# A minibinder against a bacterial lipocalin-domain protein, swap by swap

The starting design was a minibinder of 66 residues, folded into three helices. It sat with its third helix against a group of aromatic-rich loops on the target, a bacterial lipocalin/cytosolic fatty-acid binding domain-containing protein.

The target: MFKNTINSNQIKNLLVLLVIVTMGFSHPVVKNLDIERFMGRWYVISIIPNWFEDGKNAYDDYVLNPDGTVGVTYYAIKNGEVKTLKQKGYVNKDEPARWEVQIVKPYIPFYRAPYEVIILEENYNYMVVGYPDNSLGWIMSRTPIMDETIYTGILNQLENDFGYDQTLFEKVIHDIK

The starting binder: MRPKAEVLDESLDKLINGDYKSPLAKPIAEVARIYNDKLDGFDEDTRKILAFIFRQFVKGLEADNQ

In silico complex, binder last:
């Protein structure tokens, strides 16, 4: 048992730097994203499963903080109970569609995930968040229901333009009237 | 899919005991040791998130070895 434990602030600073350099590759992101317009509620239409965002009726609420970071709260229903996950988005100054996202509740200080808005509809009605190796992805909308023709078009675009396997996306059940 | 508890234990073992070229291997192993010593204190949801994250670190370090 070592007498000198690593200070939690020292771990945080080291791990923030560490997370930034562990990602292998990234997609081109949407240009000219208006960060203020992008805020608000985004329902998860479909997702490549990631073990911890696995509930029904799922959505994120995005809130722009005074320091330019984004507060992200995931909500879903799992086993009849409300489930939440809180994150903080660090927005790239030169590319507002590119964030690094840190999980803040539960507190996991040593990891920031890449967050890449790779598709954004011109009126901000739907968008896609990608992941560099295509092992994750989120198709999101301002409403919990998406027209099937639009949805199929998004999947085709993800495959043709970004190399995604569209069969990995699983629809989230939205059953609240 | 494999039980998340098995993936977490395997990923931590690989990070702590693996042989990697990356200069990040040692800092990552240090974090892995800290969390491995405290696993029983985390709830199931936190352990699922940790399993995902530590597996991403394994993938990154293994890719760098190639």
């Amino acid at each position: 048992m070592f007498k000198n434990t690593i200070n939690s602030n020292q771990i945080k600073n080291l791990l923030v730097l560490l997370v930034i350099v562990t990602m292998g590759f990234s997609h081109p992101v949407v240009k000219n994203l208006d960060i203020e317009r992008f805020m608000g509620r985004w329902y998860v239409i479909s997702i490549i499963p990631n073990w911890f965002e696995d509930g029904k009726n799922a959505y994120d609420d995005y809130v722009l903080n005074p320091d330019g970071t984004v507060g992200v709260t995931y909500y879903a229903i799992k086993n009849g109970e409300v489930k939440t996950l809180k994150q903080k988005g660090y927005v790239n100054k030169d590319e507002p569609a590119r964030w690094e996202v840190q999980i803040v509740k539960p507190y996991i200080p040593f990891y920031r995930a890449p967050y890449e808005v790779i598709i954004l509809e011109e009126n901000y009605n739907y968008m896609v968040v990608g992941y560099p190796d295509n092992s994750l992805g989120w198709i999101m909308s301002r409403t919990p229901i998406m027209d099937e023709t639009i949805y199929t078009g998004i999947l085709n675009q993800l495959e043709n333009d970004f190399g995604y396997d569209q069969t990995l996306f699983e629809k989230v059940i939205h059953d609240i009237k | 899919m494999r039980p998340k508890a098995e993936v977490l234990d395997e990923s931590l073992d690989k990070l702590i005991n693996g042989d990697y070229k990356s200069p990040l291997a040692k800092p990552i192993a240090e974090v892995a040791r800290i969390y491995n010593d405290k696993l029983d204190g985390f709830d199931e949801d936190t352990r699922k998130i940790l399993a995902f994250i530590f597996r991403q670190f394994v993938k990154g370090l293994e890719a760098d070895n190639q």

Two target side chains organized much of the interface. Trp51 was surrounded by the binder's Lys4 and Val7 from helix 1, and Ala51, Phe52 and Arg55 from helix 3. Target Phe110 lay against the binder's Val31 and Tyr35 from helix 2, and Leu50, Ile53, Phe54 and Phe57 from helix 3. Binder Ile49 met target Phe52, Pro106 and Ile108, while binder Asp45 formed a salt bridge with target Lys83.

All structures and outcomes here came from computational prediction and assessment of the interface, not from measurement. Each variant was built on, and compared with, the best design up to that point, called the working design.

## 1. Positions 31 and 35

Alanine in place of Val31 and arginine in place of Tyr35 were disfavored by the calculation. Both original helix 2 residues had rested on target Phe110, and the variant could not be placed reliably. Shrinking one hydrophobic neighbor and charging another probably made a poorer seat for that ring.

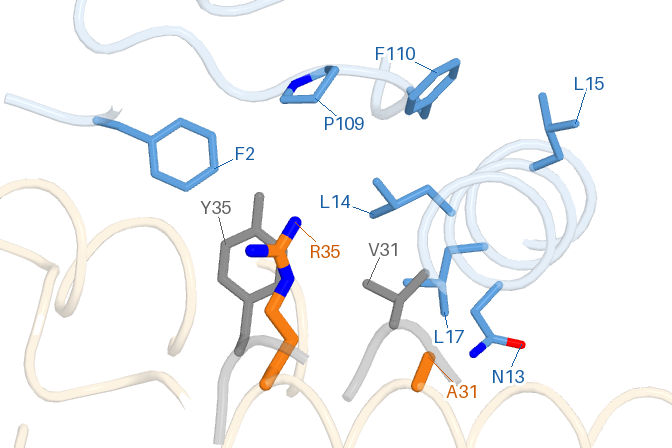
Ala31 and Arg35 near target Leu14, Pro109 and Phe110, with old side chains gray, new ones orange and target residues blue. These views use one predicted model apiece and draw its polar contacts as dashes; the text goes by what most predictions agree on, which may be fewer bonds.

## 2. Positions 28 and 55

With valine in place of Ile28 and phenylalanine in place of Arg55, the design came out behind in the prediction. Ile28, in helix 2, had lacked a consistent partner, whereas Arg55 had lain against target Trp51. That made the arginine swap the likelier cause, though no dependable pose emerged to check it.

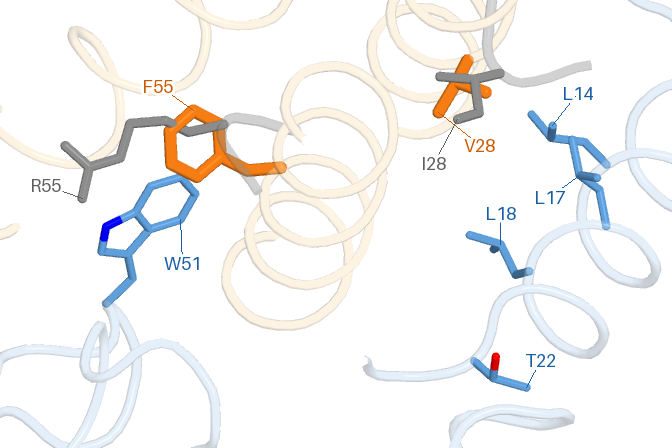
Val28 and Phe55, shown with target Leu14, Leu18 and Trp51.

## 3. Positions 45, 49 and 53

Alanine in place of Asp45, leucine in place of Ile49 and valine in place of Ile53 were predicted to impair binding severely. Alanine could not keep the salt bridge to target Lys83, and the other swaps reshaped side chains that had both touched target Ile108. The pose became uncertain, and lost charge could not be separated from altered fit.

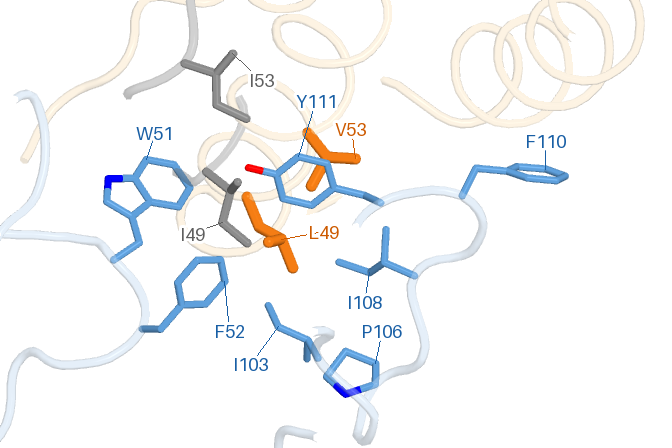
Leu49 and Val53 among target Phe52, Pro106, Ile108, Phe110 and Tyr111.

## 4. Position 56

Glutamate in place of Gln56 made the modelled interaction stronger. The glutamine, in helix 3, had only grazed target Tyr111 and Tyr131. Glutamate, similar in size but charged, settled against Tyr131 and hydrogen-bonded to it. A carboxylate is a good acceptor for a tyrosine hydroxyl, which apparently outweighed both the like charge of nearby target Asp133 and binder Phe52 losing touch with target Trp51. Glu56 entered the working design.

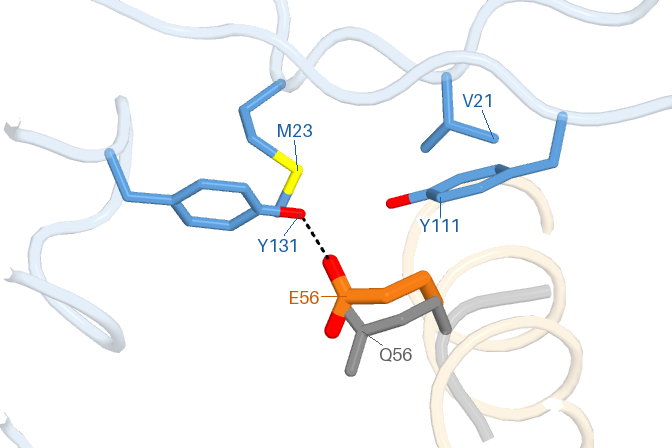
Glutamate in place of Gln56, beside target Tyr111 and Tyr131.

## 5. Positions 4 and 55

Glutamine in place of Lys4 and leucine in place of Arg55 left the design far less likely to bind, by the model. Both original residues had flanked target Trp51, and no convincing arrangement was found without them. Long, positively charged side chains can lie favorably along an indole ring, so either loss may have mattered.

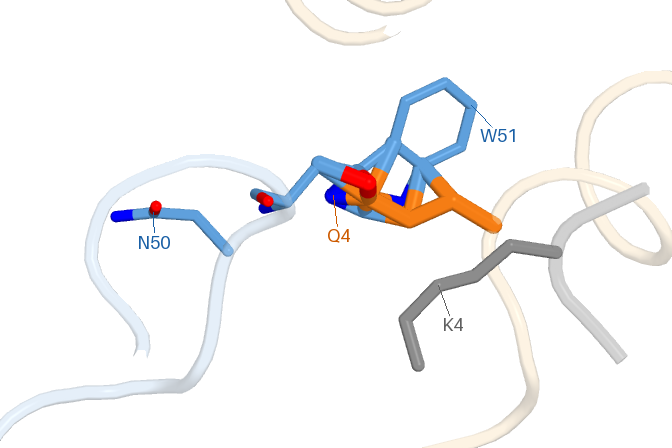
Glutamine in place of Lys4, with target Asn50 and Trp51.

## 6. Position 57

Isoleucine in place of Phe57 left predicted binding essentially unchanged. The smaller helix 3 residue still reached target Phe110 and Tyr111 but gave up Val19 and Val21. Target Tyr111 also exchanged a contact with binder Phe52 for one with Glu56. A ring seemed dispensable here, but with nothing gained, the working design kept phenylalanine.

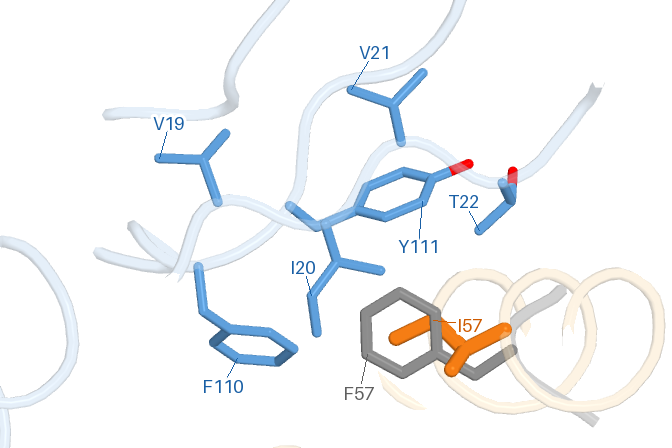
Isoleucine in place of Phe57, with target Val19, Val21, Phe110 and Tyr111.

## 7. Positions 28, 38 and 64

Valine in place of Ile28, asparagine in place of Lys38 and glutamine in place of Asp64 came out ahead in the prediction. Lys38 had only brushed target Thr5, while Asn38 rested on Ile6. Position 28 lost its contact with target Val19, and position 64 had no regular partner either way. Binder Glu30, Ile34 and Phe42 picked up target Leu14, Ile11 and Asn4, respectively, suggesting a closer fit to the target's N-terminal stretch. All three swaps were carried forward.

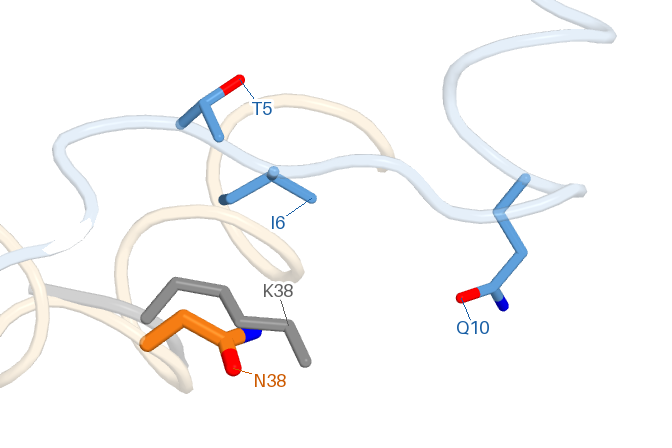
Asparagine in place of Lys38, near target Thr5, Ile6 and Gln10.

## 8. Positions 4 and 28

Tyrosine in place of Lys4, with isoleucine back in place of Val28, was favored by the calculation. Tyr4 kept the contact with target Trp51, now ring against ring, while residue 28 made no lasting contact before or after. Binder Met1 joined target Asn50 and Trp51, and Arg2 gained a backbone hydrogen bond to Trp51. This fuller enclosure may have offset contacts lost with target Asn4, Ile11 and Ile108. Both swaps were kept.

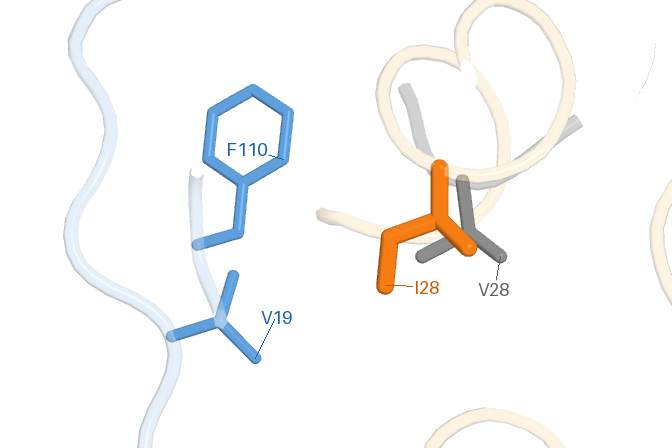
Isoleucine in place of Val28, with target Val19 and Phe110.

## 9. Positions 35, 43 and 56

With tryptophan in place of Tyr35, tyrosine in place of Asp43 and phenylalanine in place of Glu56, the modelled interaction got much weaker. Hydrogen bonds from Tyr35 to the backbone of target Tyr107, and from Glu56 to target Tyr131, disappeared. The binder shifted: Trp35 reached target Ile11 and Leu14, loop residue 43 traded target Phe2 for Met1, and Phe56 found a patch including target Leu18, Val21 and Phe25. The new packing apparently could not replace the old anchoring, including binder Val31's hold on target Phe110.

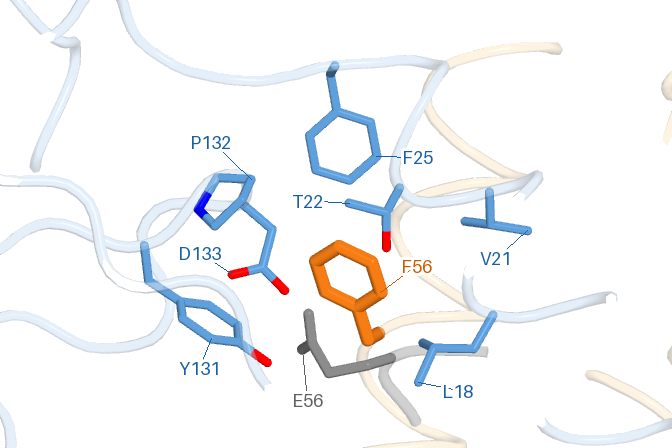
Phenylalanine in place of Glu56, among target Leu18, Val21, Phe25 and Tyr131.

## 10. Positions 38 and 56

Valine in place of Asn38 and tryptophan in place of Glu56 were strongly disfavored by the calculation. Val38 still touched target Ile6. Trp56 lay against target Tyr131 without the hydrogen bond, and the binder moved, taking its Val31 and Phe57 off target Phe110. The bulky ring plausibly displaced it from a better fit.

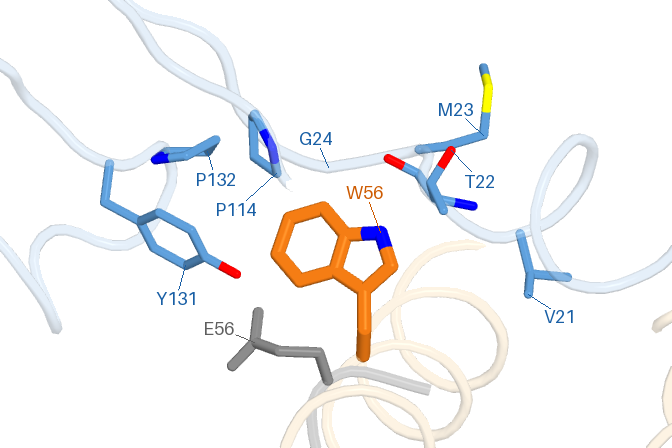
Tryptophan in place of Glu56, near target Thr22, Pro114, Tyr131 and Pro132.

## 11. Positions 50 and 56

Threonine in place of Leu50 and phenylalanine in place of Glu56 fell far behind in the prediction. Leu50 had been covering target Pro106 and Ile108, a nonpolar surface less suited to small, polar threonine, and phenylalanine could not hydrogen-bond to target Tyr131. No trustworthy pose remained to show which mattered more.

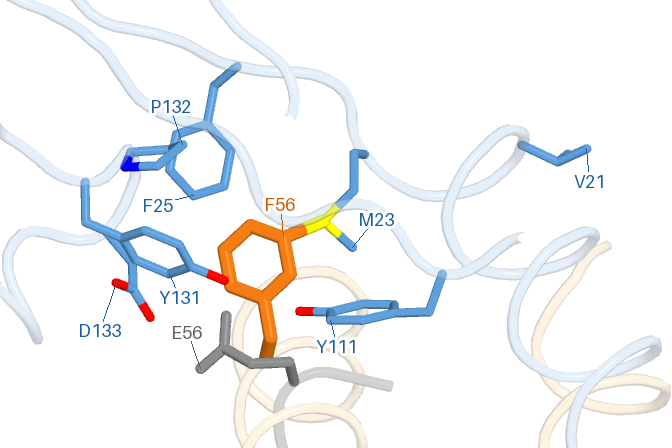
Phenylalanine in place of Glu56, with target Tyr111, Tyr131 and Asp133.

## 12. Positions 31 and 38

Isoleucine in place of Val31, with lysine back in place of Asn38, was predicted to improve binding. One carbon larger, Ile31 kept target Phe110 and also reached Leu14, while binder residues 38 and 42 let go of target Ile6. The pose shifted, bringing binder Ile53 and Phe54 onto Phe110 and Ile49 onto target Ile108. Tighter hydrophobic packing was a likely explanation, and both swaps joined the working design.

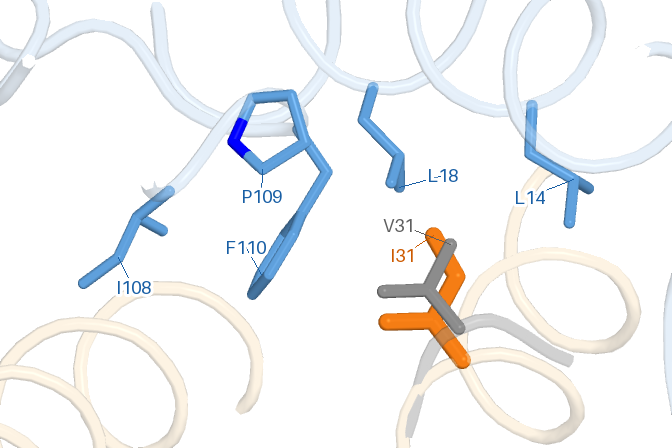
Isoleucine in place of Val31, near target Leu14, Leu18 and Phe110.

## 13. Positions 1, 4 and 34

Tryptophan in place of both Met1 and Tyr4, plus leucine in place of Ile34, weakened the modelled interaction. Trp4 stayed on target Trp51, but Trp1 did not take over methionine's contacts with target Pro49, Asn50 and Trp51, and Leu34 came away from target Ile6. Hydrogen bonds from binder Arg2 to Trp51 and from Lys59 to target Ser135 also vanished. Larger rings had brought no better coverage.

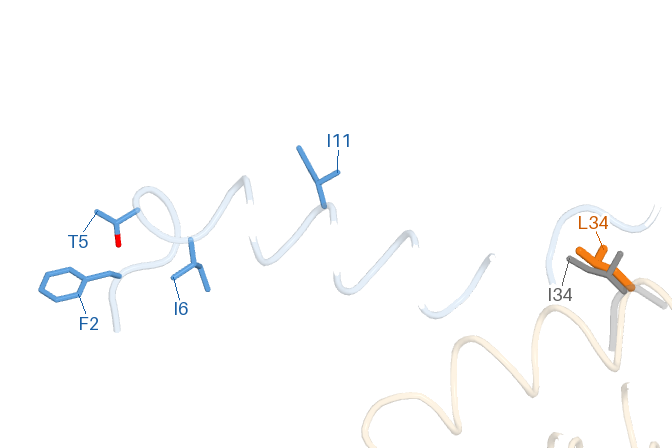
Leucine in place of Ile34, with target Phe2, Ile6 and Ile11.

## 14. Position 49

Arginine in place of Ile49 made binding far less likely, by the model. This helix 3 isoleucine had nestled among target Phe52, Ile103, Pro106 and Ile108, and the single swap left the binder without a well-defined placement. That nonpolar pocket presumably could not accommodate a long side chain whose charge needs water or a polar partner.

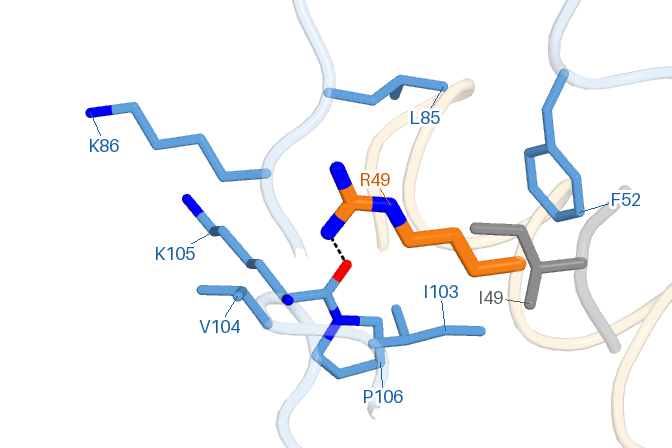
Arginine in place of Ile49, with target Phe52, Leu85, Ile103 and Pro106.

## 15. Positions 51 and 55

Tryptophan in place of Ala51 and tyrosine in place of Arg55 were heavily disfavored by the calculation. The original residues, a helical turn apart, had both touched the target's Trp51. Two large rings may have crowded the space it occupied, although the predicted complex was too uncertain to show this.

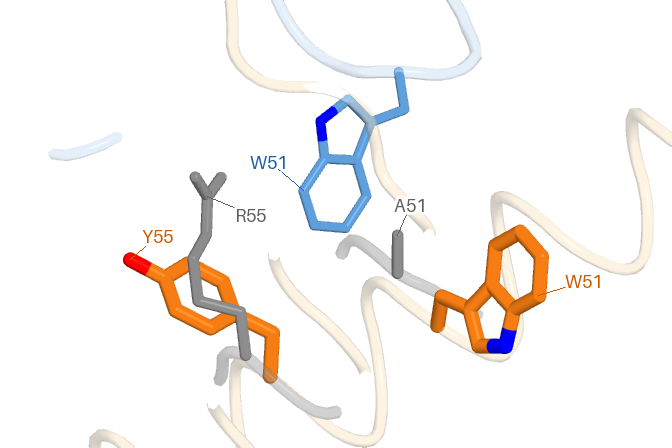
The binder's new Trp51 and Tyr55, with the target's Trp51.

## 16. Positions 38, 50 and 51

Tyrosine in place of Lys38, phenylalanine in place of Leu50 and leucine in place of Ala51 came out far behind in the prediction. Each found target partners: Asn4 and Ile6 for Tyr38, Ile108 and Phe110 for Phe50, and Trp51 for Leu51. However, binder Arg2 and Phe52 lost their hold on Trp51, and Tyr35 left Phe110. The added bulk seemed to make contacts at its neighbors' expense.

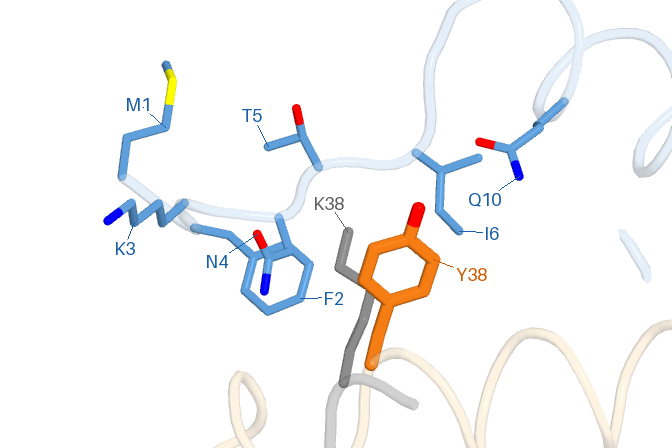
Tyrosine in place of Lys38, near target Asn4, Thr5 and Ile6.

## 17. Position 27

Glutamate in place of Pro27 was predicted to impair binding greatly. The proline, in helix 2, had leaned on target Leu14, and the variant had no clear docking position. A charge beside leucine could have been responsible, as could losing proline's constraint on the backbone.

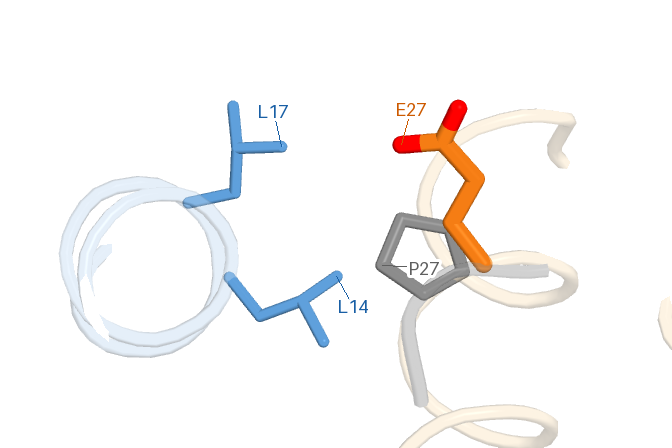
Glutamate in place of Pro27, laid onto the earlier design's pose beside target Leu14 and Leu17.

## 18. Position 51

With glutamate in place of Ala51, the modelled interaction became much weaker. Alanine had sat against target Trp51, whereas glutamate hardly met it. Binder Arg2 lost its backbone hydrogen bond to Trp51, and Met1 slipped off target Pro49 and Asn50. New contacts with target Thr5, Gln10 and Tyr131 did not compensate, suggesting that the tryptophan needed a small, nonpolar neighbor here.

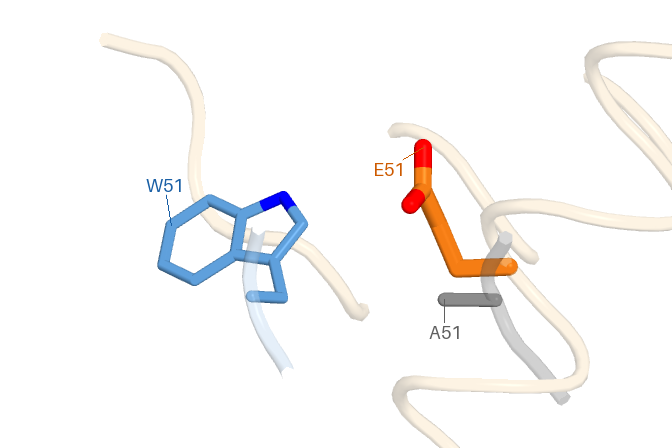
Glutamate in place of Ala51, beside target Trp51.

## What this target wants from a binder

The best design overall was variant 12, far ahead of the start in the prediction. It differed from the start by Tyr4, Ile31, Glu56 and Gln64, and its interface was modelled with confidence.

Its sequence: MRPYAEVLDESLDKLINGDYKSPLAKPIAEIARIYNDKLDGFDEDTRKILAFIFREFVKGLEAQNQ

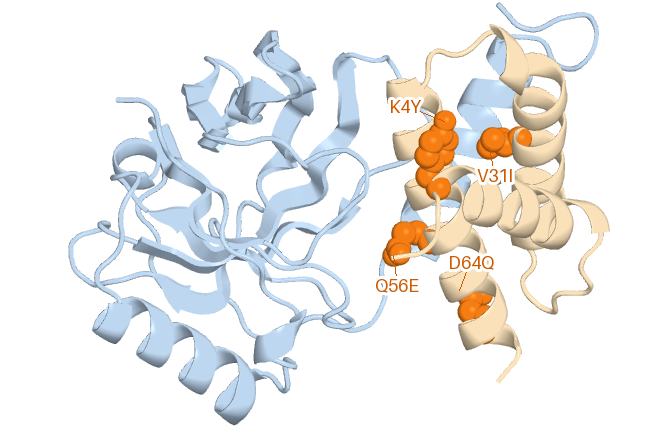
The final complex, with the target pale blue, the binder pale orange and side chains that differ from the start as orange spheres.

The predictions favored a close fit around two target rings. Trp51 was enclosed by binder residues including Met1, Tyr4, Val7, Phe52 and Arg55, with a backbone hydrogen bond from Arg2 and a small alanine at position 51. Every variant that replaced Arg55 fell behind, though none changed it alone. Target Phe110 was served by a hydrophobic face made of binder Ile31, Tyr35, Leu50, Ile53, Phe54 and Phe57, the last of which could also be isoleucine. Nonpolar residues were likewise preferred at binder position 49, in the pocket by target Ile103, and at 27, against target Leu14.

Among polar residues, the calculation favored glutamate at 56, hydrogen-bonded to target Tyr131, the only gain traced to a single swap. Salt bridges from binder Asp45 to target Lys83 and from binder Lys59 to target Asp133 accompanied it, though neither was tested in isolation.

The predictions argued most clearly against the charged swaps at binder positions 27, 49 and 51. They also disfavored every combination with an aromatic ring at 56 or extra bulk at 51. In these models, a larger side chain was a poor bargain whenever its new contacts came with a looser hold on target Trp51 or Phe110.